# Minibinder mutations against phage shock protein A

The target was phage shock protein A from Pseudomonadota.

Target sequence: MALITRVSQLFRADVNAVLDRMEEPEILLKQAVRDMEEALTKDDHRVKVIELELKQVASRQSELEQRLGQVTEELDLCFDTGNEALARTLLKRKLESERYLNYLARKQQEFREAGEALKKRIDENRSRLESMRQKAELLAGSENEETQHNSWNEPDFMRQFAVNEDDIELAFLREKQRRTRS

Starting minibinder: SSSRERLIRRLREEFEEELEAILKEIEDIEEASDDDDDDLEVEVKLNELIWDLIILIAEFLVDIIPVKS

Structure prediction before any mutation:
Amino acid sequence: MALITRVSQLFRADVNAVLDRMEEPEILLKQAVRDMEEALTKDDHRVKVIELELKQVASRQSELEQRLGQVTEELDLCFDTGNEALARTLLKRKLESERYLNYLARKQQEFREAGEALKKRIDENRSRLESMRQKAELLAGSENEETQHNSWNEPDFMRQFAVNEDDIELAFLREKQRRTRS
Amino acid sequence: SSSRERLIRRLREEFEEELEAILKEIEDIEEASDDDDDDLEVEVKLNELIWDLIILIAEFLVDIIPVKS
Repeated sequence: MALITRVSQLFRADVNAVLDRMEEPEILLKQAVRDMEEALTKDDHRVKVIELELKQVASRQSELEQRLGQVTEELDLCFDTGNEALARTLLKRKLESERYLNYLARKQQEFREAGEALKKRIDENRSRLESMRQKAELLAGSENEETQHNSWNEPDFMRQFAVNEDDIELAFLREKQRRTRS
Repeated sequence: SSSRERLIRRLREEFEEELEAILKEIEDIEEASDDDDDDLEVEVKLNELIWDLIILIAEFLVDIIPVKS
């Protein structure tokens, strides 16, 4: 993080050097607010990853429970007919599946606890972000009289996303090569 | 001005202690985490520490910026 590095370097100087060398603390504060927003976005994404993992565990559990039901029916038949060798094979599969179900149940609980903790942290941090955003706006308030009506229409803002013809051609060639390889 | 200087000096001392503690914890996690690098737990912990660092910096900046009268 460029902000963290810059402030850390100034911090190693004395307090007067921090005041004298801090370029524009209002701009740095706006950067910090943006970095807070980015960090929350990463945590929101991680919640979605955890939710996806929980769905995958539940799907795997459902498949395994269905197979265990089938094995149990087959075991009943094996004991009714006295097929001891097949019964031992089915018991091995049943025991291994039950151990895997126990493993999946533990993973499920771990993901639930991690997800709940992360959601609670996100809620706390979102409240702090909103408070900090309001402070940053107050401390910089007289500078932004015109930003209300054209923030996303400004040509300079959009130039950071601009793509030229060379970029398009290179991307096209890479996609074509990628698709030809299979 | 002199009361503001004392405030900033106090904030620097608090900031320095917390900053170094957070950086040390990040360093310790990065040294330990080369064993299993696909872990969600490490990424969540690192992002938590980065958040703490950013908020620490932001709070420091809020305190040193003069409020308009």

All structures and binding effects were evaluated computationally, not measured.

## 1. R12K and I57L

In the starting binder, Arg12 rested against target Val15, and Ile57 against target Leu3, Ile4 and Val7. Here R12K and I57L lowered predicted binding, and both were discarded. The pose shifted: Lys12 met target Leu19, Leu57 found no stable partner, and binder Glu59 lost its salt bridge to target Arg128. Lost nonpolar packing may have contributed, although neither mutation was tested alone.

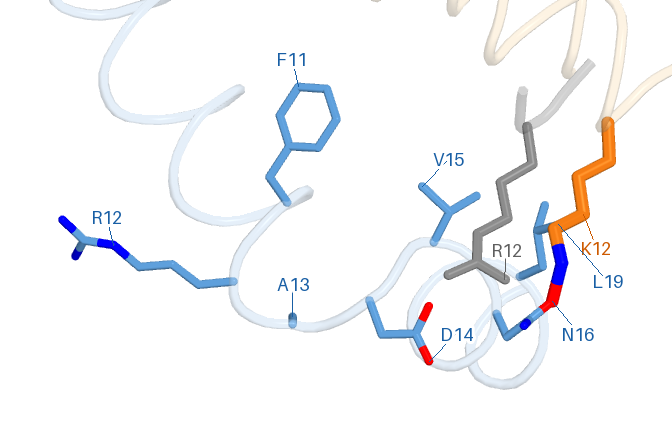
R12K near target Val15 and Leu19, with the old side chain gray, the new one orange and target residues blue. Throughout, dashed lines are the polar contacts of just the one model drawn; the text counts only contacts that most of the models share.

## 2. I8K, E20V and V44L

Binder Ile8 contacted target Leu19, Glu20 had no consistent partner, and Val44 lay against target Leu118. Checked in silico, I8K, E20V and V44L looked like an upgrade, and this became the working design. In a shifted pose, Lys8 made no lasting contact, Val20 met target Phe11, and Leu44 spanned target Ala114 and Leu118. Added hydrophobic coverage plausibly helped, but no single mutation could be credited.

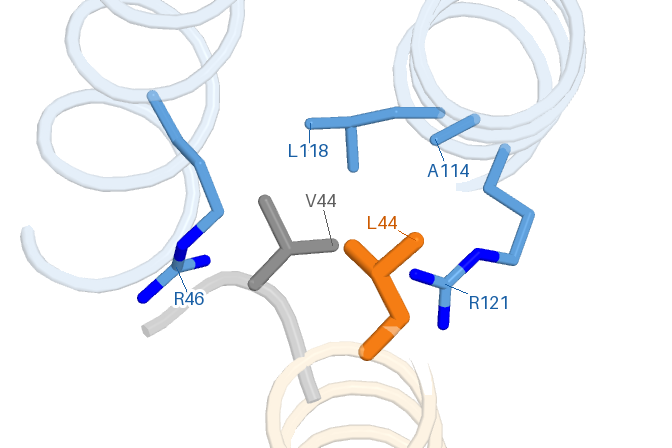
V44L beside target Ala114 and Leu118.

## 3. L61A

Leu61, on the binder's second helix, packed against target Pro25, Leu28 and Leu29. Scoring placed L61A above the working design in predicted binding, so it was retained. Ala61 still touched both leucines, while the binder repositioned and its Glu30 gained a hydrogen bond to target Ser8. The smaller side chain may have let the helices settle more favorably.

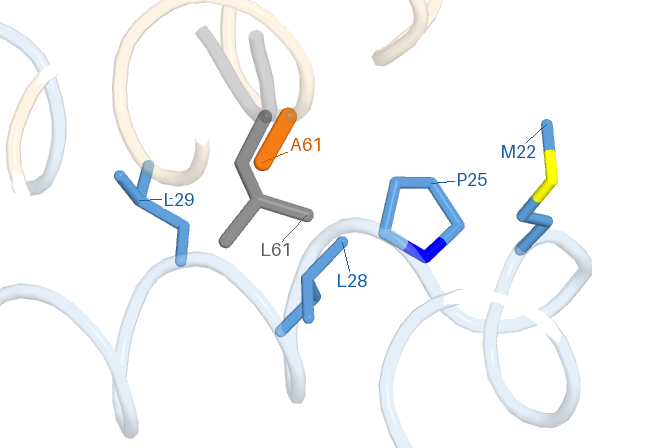
L61A among target Pro25, Leu28 and Leu29.

## 4. F15Y and I57N

Binder Phe15 now touched target Val18, and Ile57 touched target Val18 and Leu28. Here F15Y and I57N raised predicted binding, and both joined the working design. Tyr15 covered target Val18 and Leu19, whereas Asn57 only grazed the target. Binder Phe60 gained contact with target Val18, and Lys8 formed a salt bridge with target Glu23. Broader aromatic packing may have offset the loss of isoleucine, though the two effects were not separated.

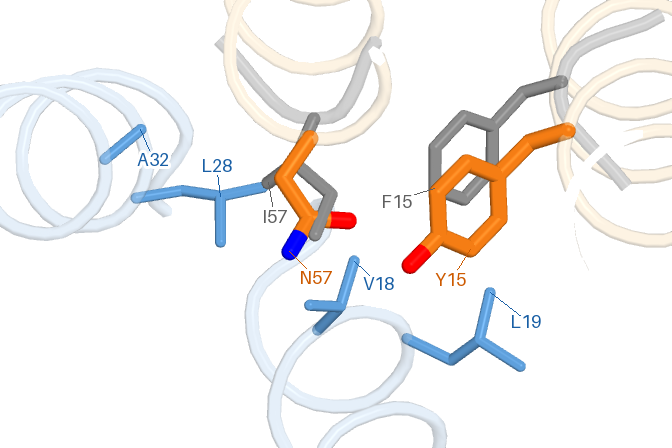
F15Y and I57N near target Val18, Leu19, Leu28 and Ala32.

## 5. L40M, E43M and F60E

Binder Leu40 contacted target Glu110, Phe111 and Ala114; Glu43 paired with target Arg46; and Phe60 covered target Val18, Met22 and Leu28. Computationally, L40M, E43M and F60E looked like a large downgrade and were dropped. The pose moved, Met40 kept Phe111 and Ala114, and Met43 and Glu60 only brushed the target. Replacing an aromatic ring with a charge on a hydrophobic patch was a likely cost, though not an isolated one.

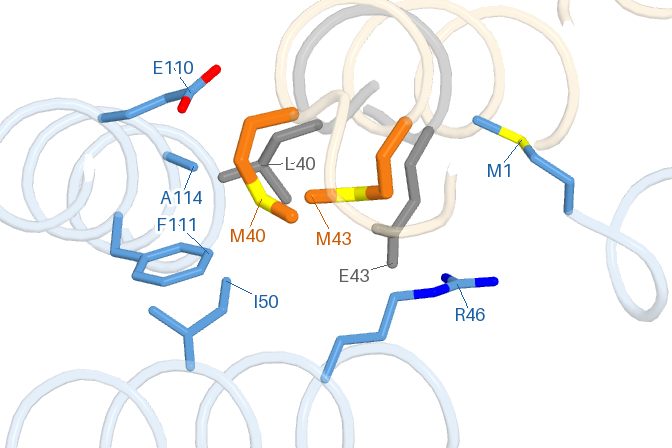
L40M and E43M near target Arg46, Phe111 and Ala114.

## 6. E43Q, A58M and S69Y

Binder Glu43 formed the salt bridge to target Arg46, Ala58 sat against target Met132, and terminal Ser69 skimmed target Glu23. Scoring put E43Q, A58M and S69Y below the working design in predicted binding, and none was kept. Gln43 lost the bridge, Met58 added target Ala32 and Arg128, and Tyr69 hydrogen-bonded to target Glu26. Nearby binder Ile55 and Val62 lost target Met36 and Leu29, respectively, suggesting crowding by the methionine.

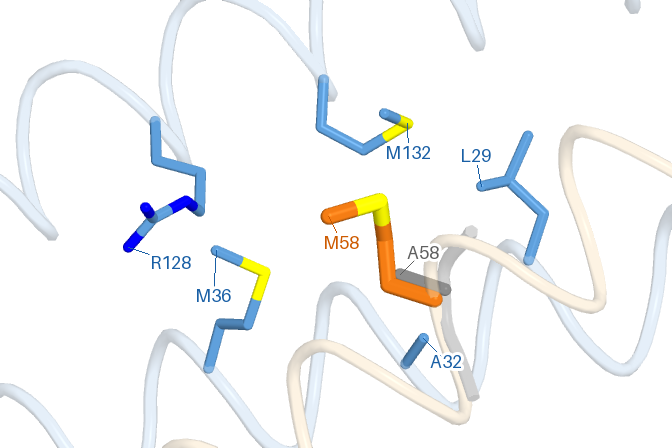
A58M among target Ala32, Arg128 and Met132.

## 7. A58L

Binder Ala58, adjoining target Met132, was next changed alone. Here A58L reduced predicted binding and was rejected. Leu58 reached target Ala32 and Met36 as well, but binder Val62 again lost target Leu29, and Leu44 lost target Leu118. Even a hydrophobic side chain apparently cost more than it gained when it was too large for this site.

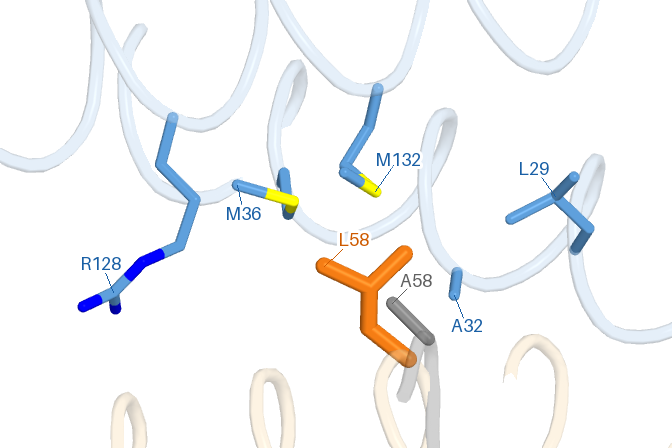
A58L among target Ala32, Met36 and Met132.

## 8. E27D, E43M and I54L

Binder Glu27 touched target Ser8 and paired with target Arg12, Glu43 paired with target Arg46, and Ile54 lay on target Asp35 and Met36. In silico, E27D, E43M and I54L made little difference, so the working design stood. Asp27 kept its salt bridge and hydrogen-bonded to Ser8, while Leu54 kept the same partners. Met43 packed against target Leu3, Ile4, Arg46 and Leu118, perhaps compensating for its lost charge pair.

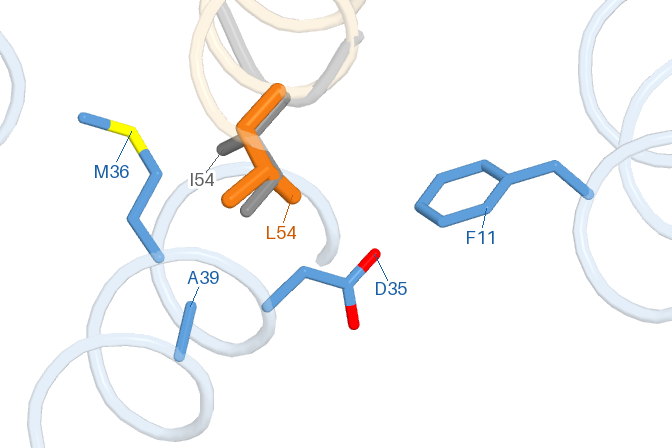
I54L near target Asp35 and Met36, with the old binder overlaid on the new pose.

## 9. L53Y

Binder Leu53 rested on target Phe11. Scoring left L53Y level with the working design in predicted binding, and it was not adopted. Tyr53 retained Phe11, reached target Val15 and hydrogen-bonded to target Asp14. The cost of stripping water from these polar groups may have cancelled the benefit.

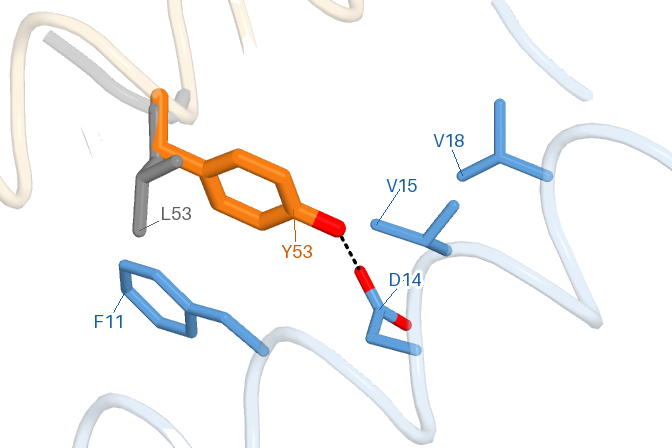
L53Y beside target Phe11, Asp14 and Val15.

## 10. K24D and L53Y

Binder Lys24 had no persistent partner, while Leu53 contacted target Phe11. Here K24D with L53Y held predicted binding steady, and neither was carried forward. Asp24 formed a salt bridge with target Arg12, and Tyr53 again bonded to target Asp14. Because binder Glu27 already paired with that arginine, another acid may have added little.

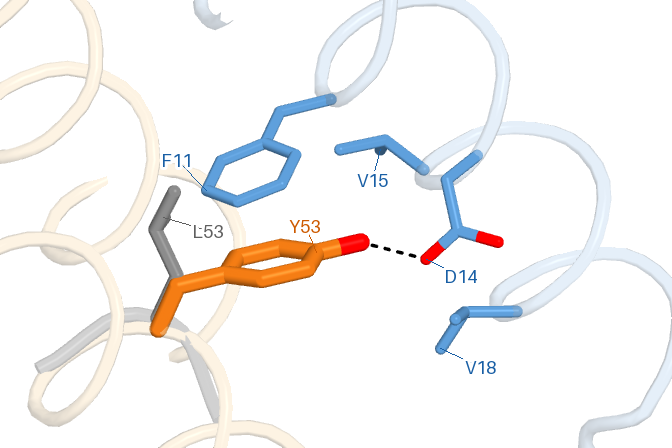
L53Y near target Phe11 and Asp14.

## 11. A58H

This design returned to binder Ala58 and its contact with target Met132. Checked by computation, A58H looked like a severe downgrade and was discarded. His58 touched target Leu29, Ala32 and Met132, while binder Ile55 lost target Met36 and Val62 lost target Leu29. As with methionine and leucine, bulk seemed to disturb neighboring packing, and a rigid, polar ring probably suited this nonpolar site even less.

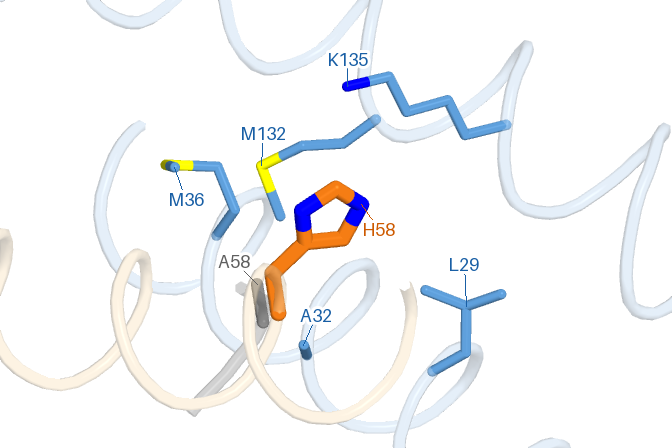
A58H among target Leu29, Ala32 and Met132.

## 12. E48D

Binder Glu48 made only marginal contact with target Arg121. Scoring ranked E48D alongside the working design in predicted binding, so glutamate remained. The shorter Asp48 formed a salt bridge with Arg121, but binder Glu30 lost its contacts with target Arg6 and the Val7 backbone. The local gain may have been offset by such distant losses.

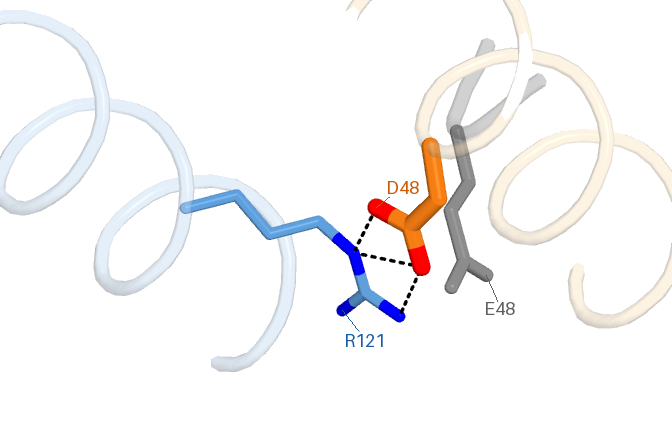
E48D beside target Arg121.

## 13. K24D, E27D and I55D

Binder Lys24 lacked a regular partner, Glu27 engaged target Ser8 and Arg12, and Ile55 packed against target Met36 and Arg128. Here K24D, E27D and I55D left predicted binding essentially unchanged and were not retained. Asp24 and Asp27 both paired with target Arg12, while Asp55 paired with Arg128 but gave up Met36. Electrostatic gains seemingly did no more than balance the lost contacts.

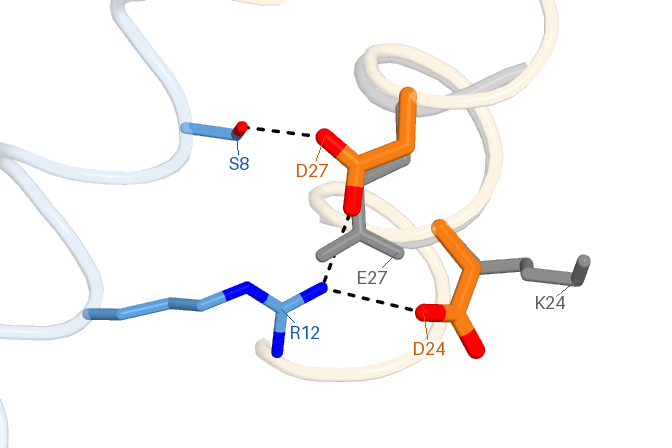
E27D and K24D near target Ser8 and Arg12.

## 14. L19M, W51V and S69Y

Binder Leu19 touched target Val15, and Ser69 lightly contacted target Glu23. Binder Trp51 covered target Met36, Ala39, Leu40 and Asn125 and hydrogen-bonded to target Asp43. In silico, L19M, W51V and S69Y looked like a downgrade and were set aside. Met19 added target Leu19, which binder Tyr15 lost along with Val18, and Tyr69 had no stable contact. Val51 retained only Met36. Removing the indole's broad surface and hydrogen-bond donor probably mattered, although this was not tested separately.

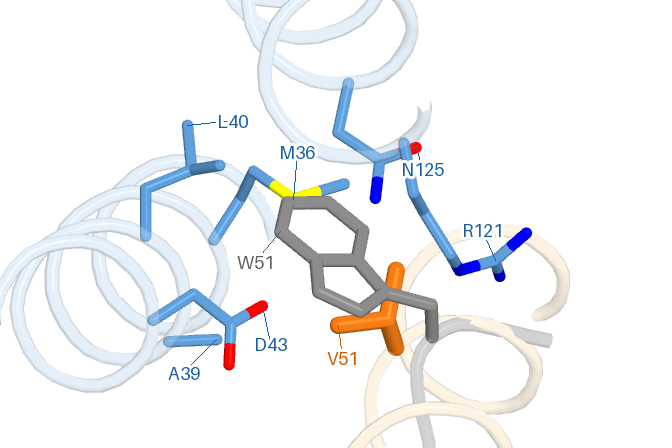
W51V near target Met36, Ala39, Leu40, Asp43 and Asn125.

## 15. L40D, I50T and I54L

Binder Leu40 lay against target Glu110, Phe111 and Ala114, Ile50 against target Val7 and Phe11, and Ile54 against target Asp35 and Met36. Scoring placed L40D, I50T and I54L on a par with the working design in predicted binding, and none was adopted. Asp40 kept only Ala114 and Thr50 only Phe11, while Leu54 added Phe11. Positions 40 and 50 thus appeared to tolerate polarity, at least in this combination.

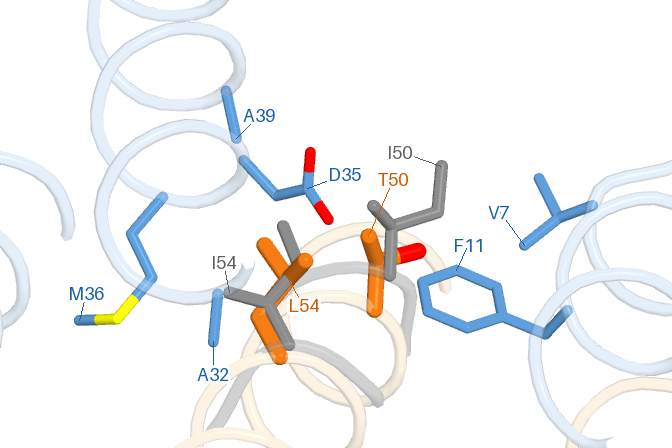
I54L and I50T near target Val7, Phe11, Asp35 and Met36.

## 16. I54L

Binder Ile54, which contacted target Asp35 and Met36, was mutated alone. Here I54L kept predicted binding steady, leaving the working design unchanged. Leu54 touched the same residues, suggesting that either isomer filled the site adequately.

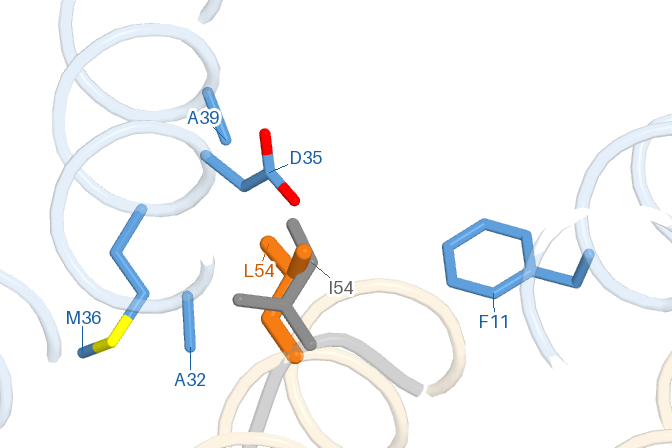
I54L beside target Asp35 and Met36.

## Final design and target preferences

Design 4 was the overall best, carrying I8K, F15Y, E20V, V44L, I57N and L61A. Its predicted binding was far better than that of the start, and its interface was modelled with confidence.

Final sequence: SSSRERLKRRLREEYEEELVAILKEIEDIEEASDDDDDDLEVELKLNELIWDLIILNAEFAVDIIPVKS

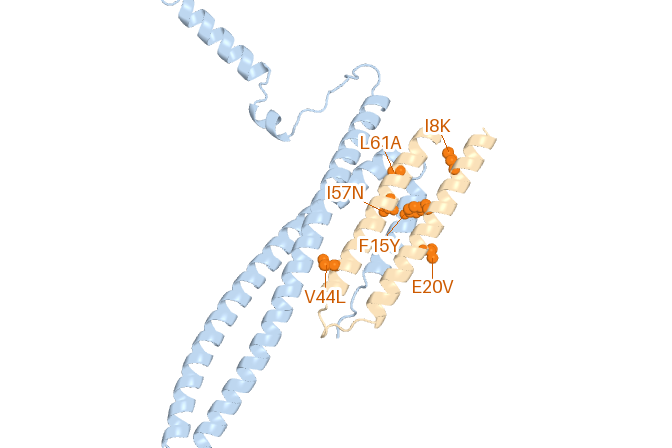
The final complex, with the target pale blue, the binder pale orange and mutated side chains as orange spheres.

The predictions favored a largely hydrophobic interface combining large and small side chains. Binder Trp51 spanned target Met36 to Leu40 and bonded to Asp43, Phe60 covered target Val18, Met22 and Leu28, and Tyr15 lay on target Val18 and Leu19. Aliphatic residues suited binder position 44, against target Ala114 and Leu118, and position 54, against target Met36. Alanine was preferred at binder positions 58 and 61, facing target Met132 and Leu28/Leu29, respectively.

Binder Lys8, Glu27 and Glu43 complemented target Glu23, Arg12 and Arg46, but further salt bridges brought no clear predicted gain. The predictions argued most directly against enlarging binder Ala58 and, less certainly because other mutations accompanied them, against shrinking Trp51 or placing a charge at position 60.